# A nanobody against a plasmid stabilization system protein

The target was a plasmid stabilization system protein from Pseudomonadota, possibly a single domain of it. All structures and outcomes here were computed rather than measured, with each effect resting on a prediction of the interface.

Target sequence: MRLLWRPSAEEDRRAIFLYIATDNIAAAEALDDRIASCARQLLDFPGSGREGRISNTRELVIPGTRYLIVYSASQETTEIIRVLHTAQKWPPDEDSPEN

Starting nanobody: QVQLVESGGGLVQAGGSLRLSCAVSGRNVSNYPMGWFRQAPGKEREFVATIIRGDRYTLYADSVKGRFTISRDTAKNMVFLQMNSLKIEDTALYYCAVRLRAEGSSFLQAENYDYWGQGTQVTVSS

Backbone model:
């Protein structure tokens, strides 16, 4: 069983860390550790997230935080697709009714 | 209690390279943020680069992105700055610093770093 991080998810992690760490390094480190821990737990419990808003994905809210992990899981691989703040619009709507 | 000693500065022609080293004694700092700052004559000290969470995250000033690389050797308690494609405006006294406190504001601000080296001079000539 393998844990894979899509480049988009790695960039999400980096952006989240740097955003928080400019004000609170300890909080940024704790969240980064929790993101990694939750992603690793999906290897053992791939069904712990809910059915995702994008087909063939699942979403796990990271307990005690306002972040969620978007992932997919197969017999051999759990792939982390994004790490998002729950206030972020997801999925992105390219056809959103803009003014 | 913590001492930082920079080395590797010198005179170099524009377009050349230098590698700065920072040796830390008194305490293992491999898991603490470390950064490089520089100060040219008559100017304020400016942020150059920082390395965070061991070597997992790095941040660079826009003026050095793509030319400088910060790294660390945790076994030797050292941090490095590889400087490539040097320009005359890179001429400055370069300092390394470490931040031991968990709270505070931006990595970009010198006042948020607890211990400093004496600096090593980098002079870039045309």
């Amino acid at each position: 069983m393998r844990l894979l991080w899509r480049p988009s998810a790695e960039e999400d992690r980096r952006a989240i860390f740097l955003y928080i760490a400019t004000d609170n390094i300890a909080a940024a480190e704790a969240l980064d550790d929790r993101i990694a821990s939750c992603a690793r737990q999906l290897l053992d419990f791939p069904g712990s997230g809910r059915e995702g808003r994008i087909s063939n994905t699942r979403e796990l809210v990271i307990p005690g935080t306002r972040y969620l992990i978007v992932y997919s899981a197969s017999q051999e691989t759990t792939e982390i697709i994004r790490v998002l703040h729950t206030a972020q619009k997801w999925p992105p709507d390219e056809d959103s009714p803009e003014n | 209690q913590v001492q930082l000693v920079e080395s590797g500065g010198g005179l170099v022609q524009a377009g050349g390279s230098l590698r700065l080293s920072c040796a830390v004694s008194g305490r293992n700092v491999s898991n603490y943020p470390m950064g490089w700052f520089r100060q040219a004559p008559g100017k304020e000290r400016e942020f150059v680069a920082t390395i965070i969470r061991g070597d997992r995250y790095t941040l660079y000033a826009d003026s050095v992105k793509g030319r400088f690389t910060i790294s660390r050797d945790t076994a030797k308690n050292m941090v490095f700055l590889q400087m490539n494609s040097l320009k005359i405006e890179d001429t400055a006294l370069y300092y390394c610093a470490v931040r031991l406190r968990a709270e505070g504001s931006s990595f970009l601000q010198a006042e948020n770093y607890d211990y400093w080296g004496q600096g090593t001079q980098v002079t870039v000539s045309s």

Numbering runs sequentially along each chain, not by an antibody scheme.

The starting design sat against a mostly helical surface. In CDR2, Ile52, Arg53 and Tyr57 gathered around target Phe17. Arg53 also formed salt bridges with target Asp32 and Asp33, while Arg56 paired with target Glu10 but lay near the like charge of Arg13. CDR3 covered target residues 21 to 26, with Arg99 and Phe107 against Ile25 and backbone hydrogen bonds from Ala102 and Ser106.

Each mutant was built from and compared with the reference, the best design up to that point.

## CDR3 around target Ile25

Valine in place of Arg99 ranked better. The arginine had packed against target Ile25, which the valine only grazed, but binder Ser105 gained a backbone hydrogen bond with Ile25 and the Ser106 side chain bonded to the backbone of target Thr22. Removing a long, charged residue from beside a hydrophobic one may have let the loop settle. This mutant became the reference.

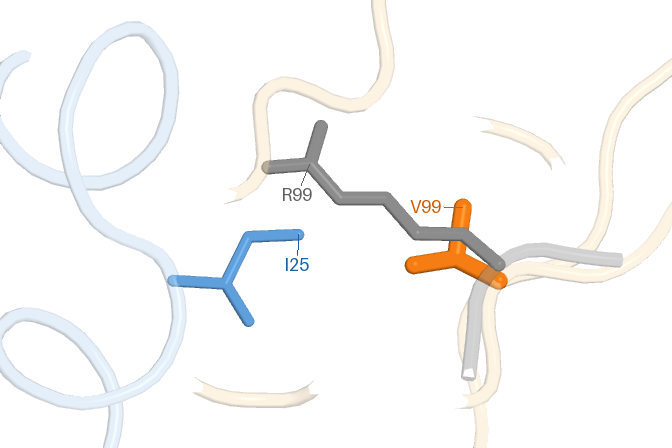
Valine in place of Arg99 near target Ile25, with the old side chain gray, the new one orange and target residues blue. Each close-up shows one of several predicted models, with close polar atoms joined by dashes; the description keeps to bonds found in a majority of the models.

With proline in place of Gly104, predicted affinity decreased. The glycine had lightly touched target Asp23 and Asn24, and the mutant could not be placed with confidence. Proline restricts the backbone and lacks an amide hydrogen, either of which could have disturbed this turn.

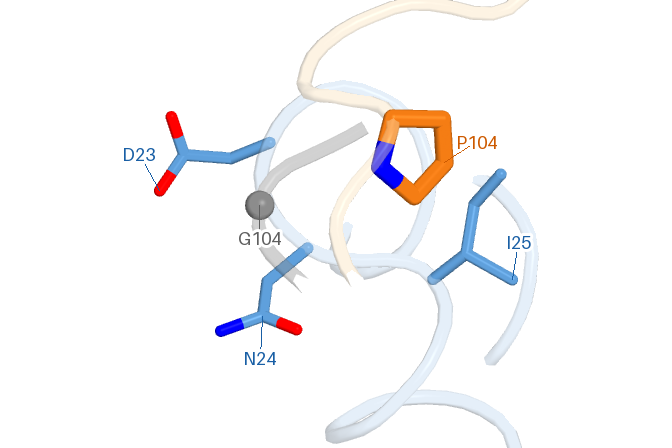
Proline in place of Gly104, overlaid on the reference pose near target Asp23, Asn24 and Ile25.

Leucine in place of Ser105 ranked far lower. The serine had shared a backbone hydrogen bond with target Ile25, whereas the mutant had no reliable binding mode. Leucine could in principle make the same bond, so that contact does not explain the loss. A branched hydrophobic side chain may have fitted poorly near the target's polar Asp23 and Asn24.

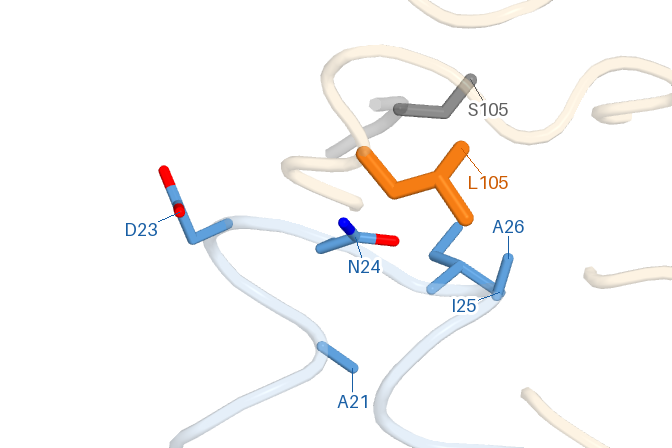
Leucine in place of Ser105, overlaid on the reference pose beside target Ala21 and Asp23 to Ala26.

## CDR2 at target Phe17 and the adjoining loops

A mutant with phenylalanine in place of Ile52, glutamate in place of Ala102 and lysine in place of Ser105 ranked higher. Phe52 reached target Leu18 as well as Phe17, plausibly covering more of that hydrophobic patch. Glu102 kept the backbone bond to target Ala26 and added packing on Ile25 and Ala26, despite the like charge of nearby Glu29. Lys105 kept the backbone bond to Ile25.

Elsewhere, binder Leu59 met target Leu18, Val99 packed on Ile25, and Gly104 bonded to Asn24 through its backbone. No single mutation could be credited, and all three entered the reference.

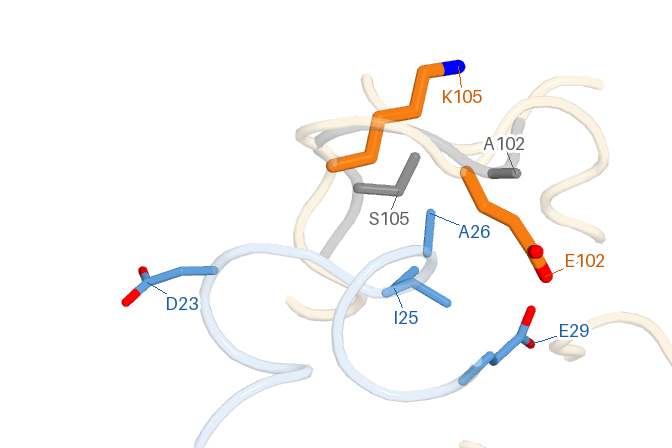
Glutamate in place of Ala102 and lysine in place of Ser105, with target Asp23, Ile25, Ala26 and Glu29.

Glycine in place of Tyr57 lowered predicted affinity sharply. The tyrosine had lain against target Arg14, Phe17 and Asp32 and hydrogen-bonded to Asp32. Glycine could supply neither the ring surface nor the hydroxyl, which probably explains why no dependable pose emerged.

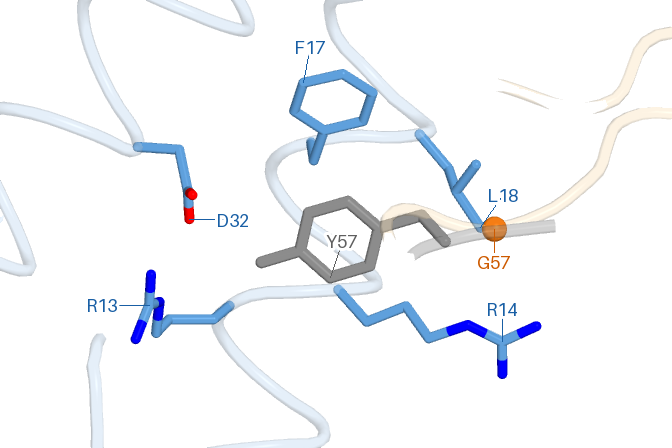
Glycine in place of Tyr57, with target Arg13, Arg14, Phe17, Leu18 and Asp32.

Together, glutamate in place of Pro33, leucine in place of Arg56 and glycine in place of Ser106 ranked far worse. Binder position 33 lost its packing on target Ile25, and position 56 lost its salt bridge with Glu10 along with its proximity to Arg13. The nanobody adopted a different pose, in which residue 106 no longer bonded to target Thr22 and merely brushed Arg13 and Asp32. A charge beside Ile25 and a looser CDR3 were both plausible causes, but could not be separated.

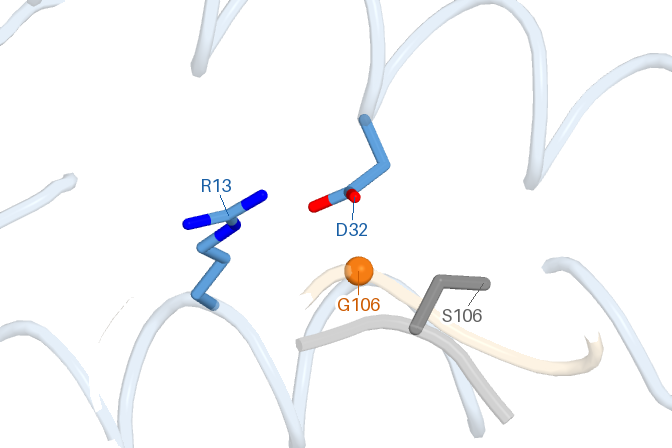
Glycine in place of Ser106 near target Arg13 and Asp32, with the earlier binder overlaid on the new pose.

Predicted affinity was much lower with phenylalanine in place of Arg53. The arginine had packed on target Phe17 and Glu29 while forming salt bridges with Asp32 and Asp33. The mutant's placement was uncertain, suggesting that an uncharged ring was a poor substitute against this acidic cluster.

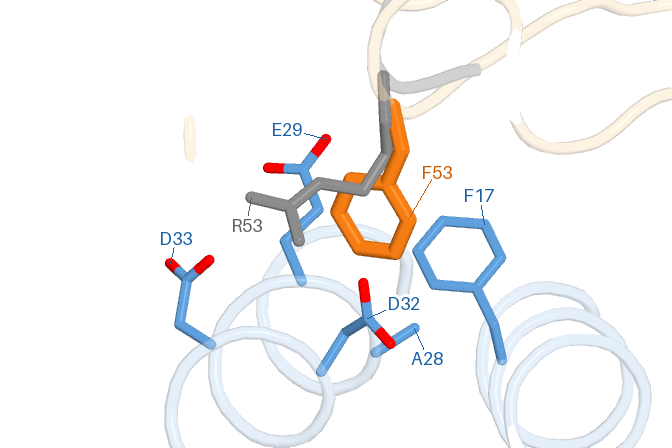
Phenylalanine in place of Arg53, overlaid on the reference pose near target Phe17, Glu29, Asp32 and Asp33.

Valine in place of Glu102 ranked about the same, and the reference kept its glutamate. Both residues packed on target Ile25 and Ala26 and made the backbone bond to Ala26. Removing the negative charge near target Glu29 brought no clear benefit, so charge seemed to matter little here.

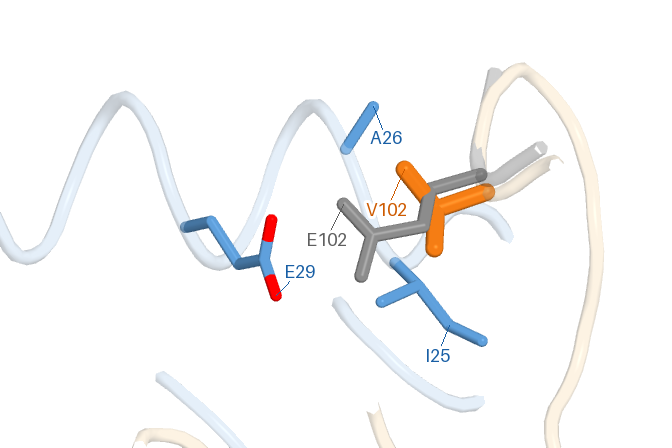
Valine in place of Glu102, with target Ile25, Ala26 and Glu29.

Tyrosine in place of Phe52 caused a large decrease in predicted affinity. Phenylalanine had rested on target Phe17 and Leu18, but the tyrosine mutant found no convincing pose. The only difference was a hydroxyl, which may have lacked room or a hydrogen-bonding partner in this hydrophobic patch.

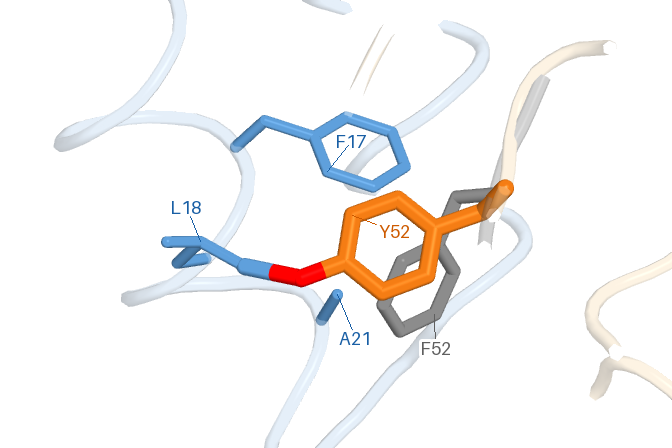
Tyrosine in place of Phe52, with target Phe17, Leu18 and Ala21.

The combination of phenylalanine in place of Pro33, leucine in place of Tyr57 and tyrosine in place of Lys105 ranked much lower. The original residues had provided packing on target Ile25, the ring contacts and hydrogen bond around Asp32, and a backbone bond to Ile25, respectively. No trustworthy complex was predicted. Losing Tyr57 may have been enough, given the glycine result, though the two new rings could also have caused crowding.

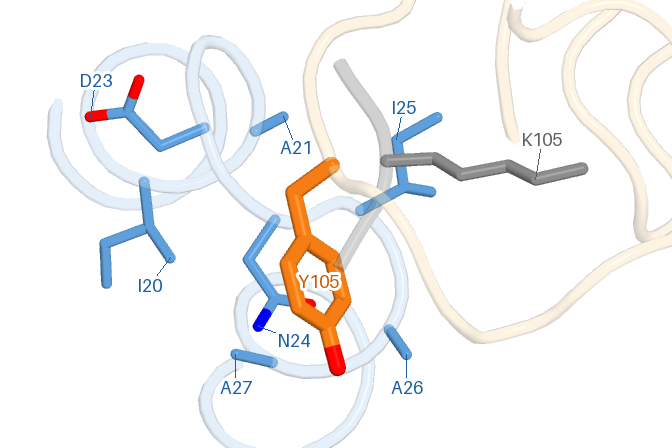
Tyrosine in place of Lys105, overlaid on the reference pose beside target Ile20, Ala21 and Asp23 to Ala27.

## The surface around target Ala21 and Thr22

Glutamine in place of Asn31, isoleucine in place of Leu59 and tyrosine in place of Ser106 together ranked worse. The pose changed, and position 31 lost its faint contact with target Glu29. Ile59 touched target Ala21, Thr22 and Ile25 in addition to Leu18. Tyr106 gave up the serine's bond to Thr22 and took the contacts with Arg14, Phe17 and Asp32 that Tyr57 had made in the reference. That site apparently attracted a tyrosine, but filling it from CDR3 came with a less favorable arrangement overall.

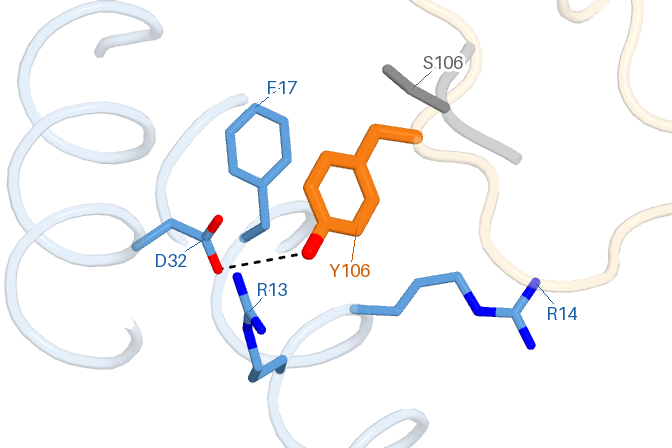
Tyrosine in place of Ser106 near target Arg13, Arg14, Phe17 and Asp32, with the earlier binder overlaid on the new pose.

With asparagine in place of Phe52, isoleucine in place of Leu59 and aspartate in place of Phe107, predicted affinity fell steeply. The old side chains had covered target Phe17, Leu18, Ala21 and Thr22, and the mutant had no well-defined position on the target. Bringing two polar groups onto this largely hydrophobic surface was a likely cause, although no mutation was isolated.

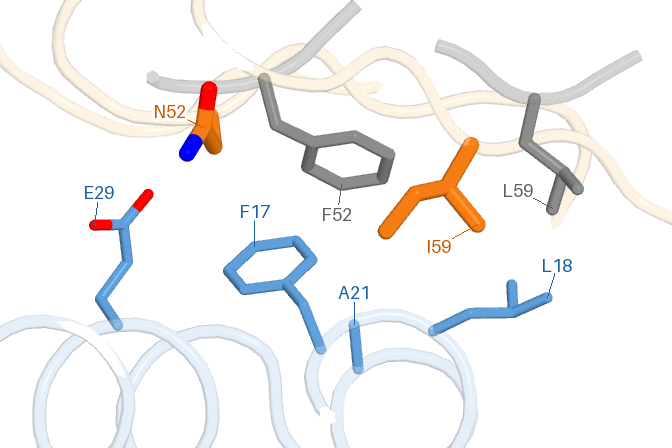
Asparagine in place of Phe52 and isoleucine in place of Leu59, with target Phe17, Leu18, Ala21 and Glu29.

Alanine in place of Phe107 ranked better. The phenylalanine had packed on target Ala21 and Thr22, whereas the alanine made a backbone hydrogen bond with Ala21 and packed on Ile25. Binder Phe52 extended its contacts to Ala21 and Ile25, suggesting that the smaller residue allowed a closer approach.

Binder Arg53 gained a salt bridge with target Glu29 while losing the one with Asp32 and its packing on Phe17. The backbone bond from binder Thr58 to target Arg14 also disappeared. The trade was favorable overall, and this mutant became the reference.

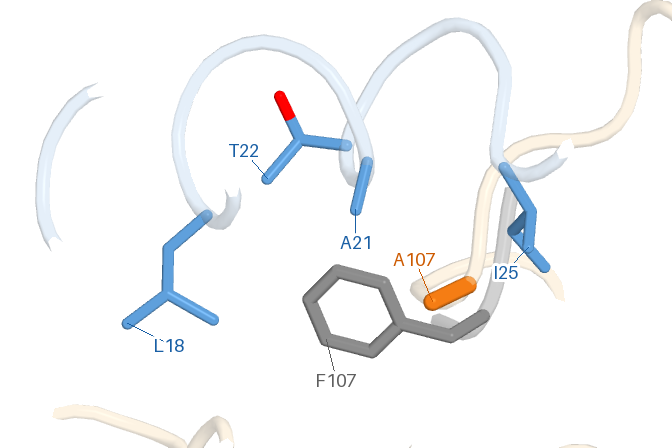
Alanine in place of Phe107, with target Leu18, Ala21, Thr22 and Ile25.

## CDR1 and positions along CDR2 and CDR3

Glycine in place of Asn31 left predicted affinity essentially unchanged. Neither residue made a consistent target contact, so there was apparently little to lose with the side chain.

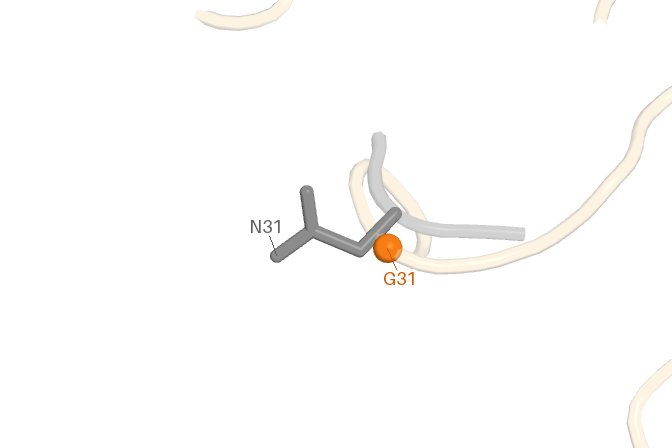
Glycine in place of Asn31, with no target residue close enough to draw.

Threonine in place of Asn28 ranked level with the reference. This exchanged one small polar residue for another at a CDR1 position that engaged the target in neither design.

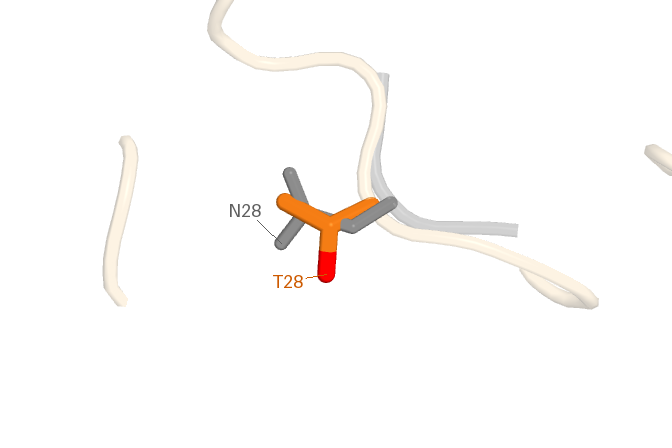
Threonine in place of Asn28, with no target residue within drawing range.

Proline in place of Ala110 made no appreciable difference to the ranking. Neither residue had a stable target contact, and this part of CDR3 seemed to tolerate a stiffer backbone.

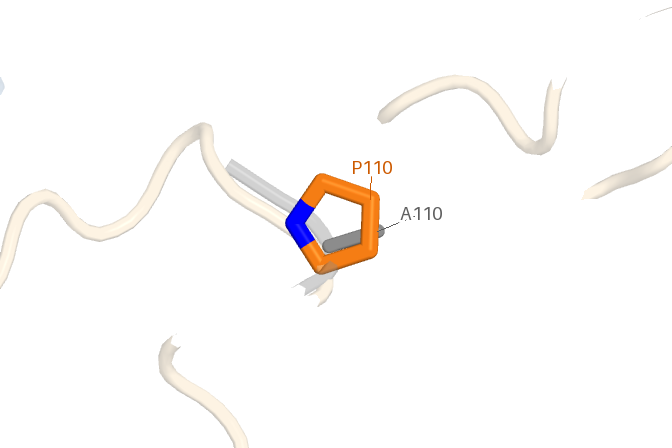
Proline in place of Ala110, with no target residue near enough to show.

A mutant combining threonine in place of Asn28, asparagine in place of Asp55 and proline in place of Ala110 ranked about the same. None of these positions held a steady contact before or after. Binder Arg53 returned to target Phe17 and exchanged its Glu29 salt bridge for one with Asp32, which binder Arg56 also engaged. The two charge-pairing arrangements appeared comparable.

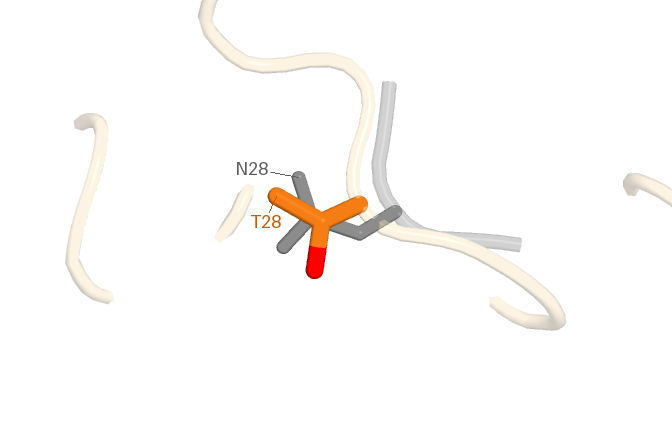
Threonine in place of Asn28 in the triple mutant, with no target residue close enough to draw.

Proline in place of Ser106 ranked far lower. It still packed on target Asp23, as serine had, but lost the hydrogen bond to the Thr22 backbone. The missing hydroxyl, the constrained backbone or both could have accounted for the drop.

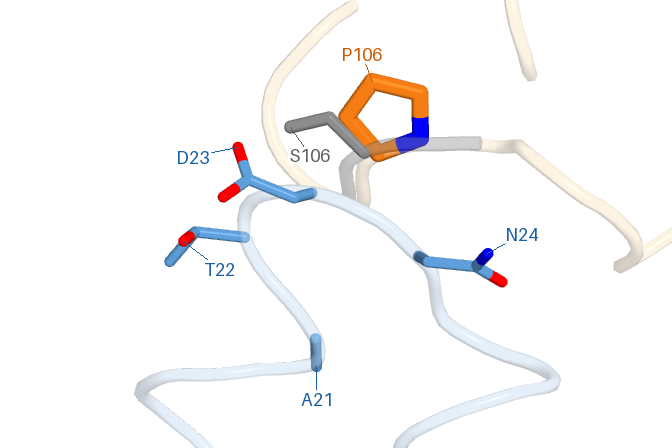
Proline in place of Ser106, with target Ala21, Thr22, Asp23 and Asn24.

Predicted affinity stayed about level with glycine in place of Asn31, lysine in place of Gln109 and proline in place of Ala110. All three positions remained without persistent target contacts, so the added positive charge apparently found no partner. The reference was retained.

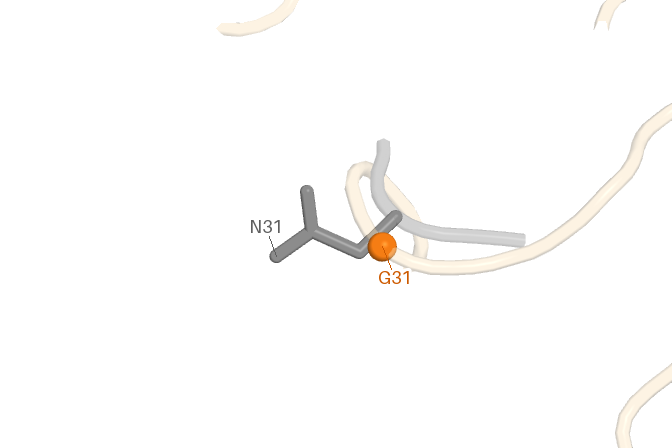
Glycine in place of Asn31 in the triple mutant, with no target residue near enough to show.

## The resulting interface

The best design was the reference established by alanine in place of Phe107, which also carried Phe52, Val99, Glu102 and Lys105. It ranked far better than the start, and its interface was predicted with confidence.

Best design: QVQLVESGGGLVQAGGSLRLSCAVSGRNVSNYPMGWFRQAPGKEREFVATIFRGDRYTLYADSVKGRFTISRDTAKNMVFLQMNSLKIEDTALYYCAVVLREEGKSALQAENYDYWGQGTQVTVSS

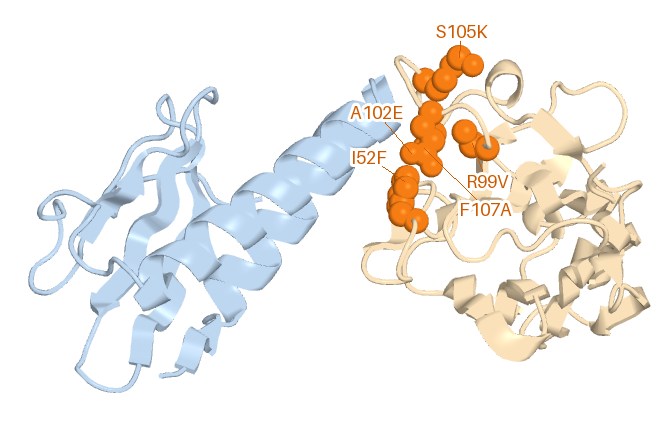
The whole complex, with the target pale blue, the binder pale orange and side chains that differ from the start as orange spheres.

The predictions favored hydrophobic cover for target Phe17, Leu18, Ala21 and Ile25, centered on binder Phe52 and supported by Pro33, Leu59 and Val99. Beside that patch, they favored tyrosine at binder position 57 for target Arg14, Phe17 and Asp32, and arginine at 53 for the acidic cluster of Glu29, Asp32 and Asp33.

Along target Ala21 to Ala26, the preferred CDR3 lay close and relied on hydrogen bonds involving the backbone, with glycine at 104, serine at 106 and a small alanine at 107. Position 102 accepted glutamate or valine, and 105 accommodated serine or lysine. The mutations tried at 28, 31, 55, 109 and 110 offered no clear gain.

The predictions argued against adding a hydroxyl at binder position 52, removing the charge at 53 or the ring at 57, placing leucine at 105, and putting proline at 104 or 106.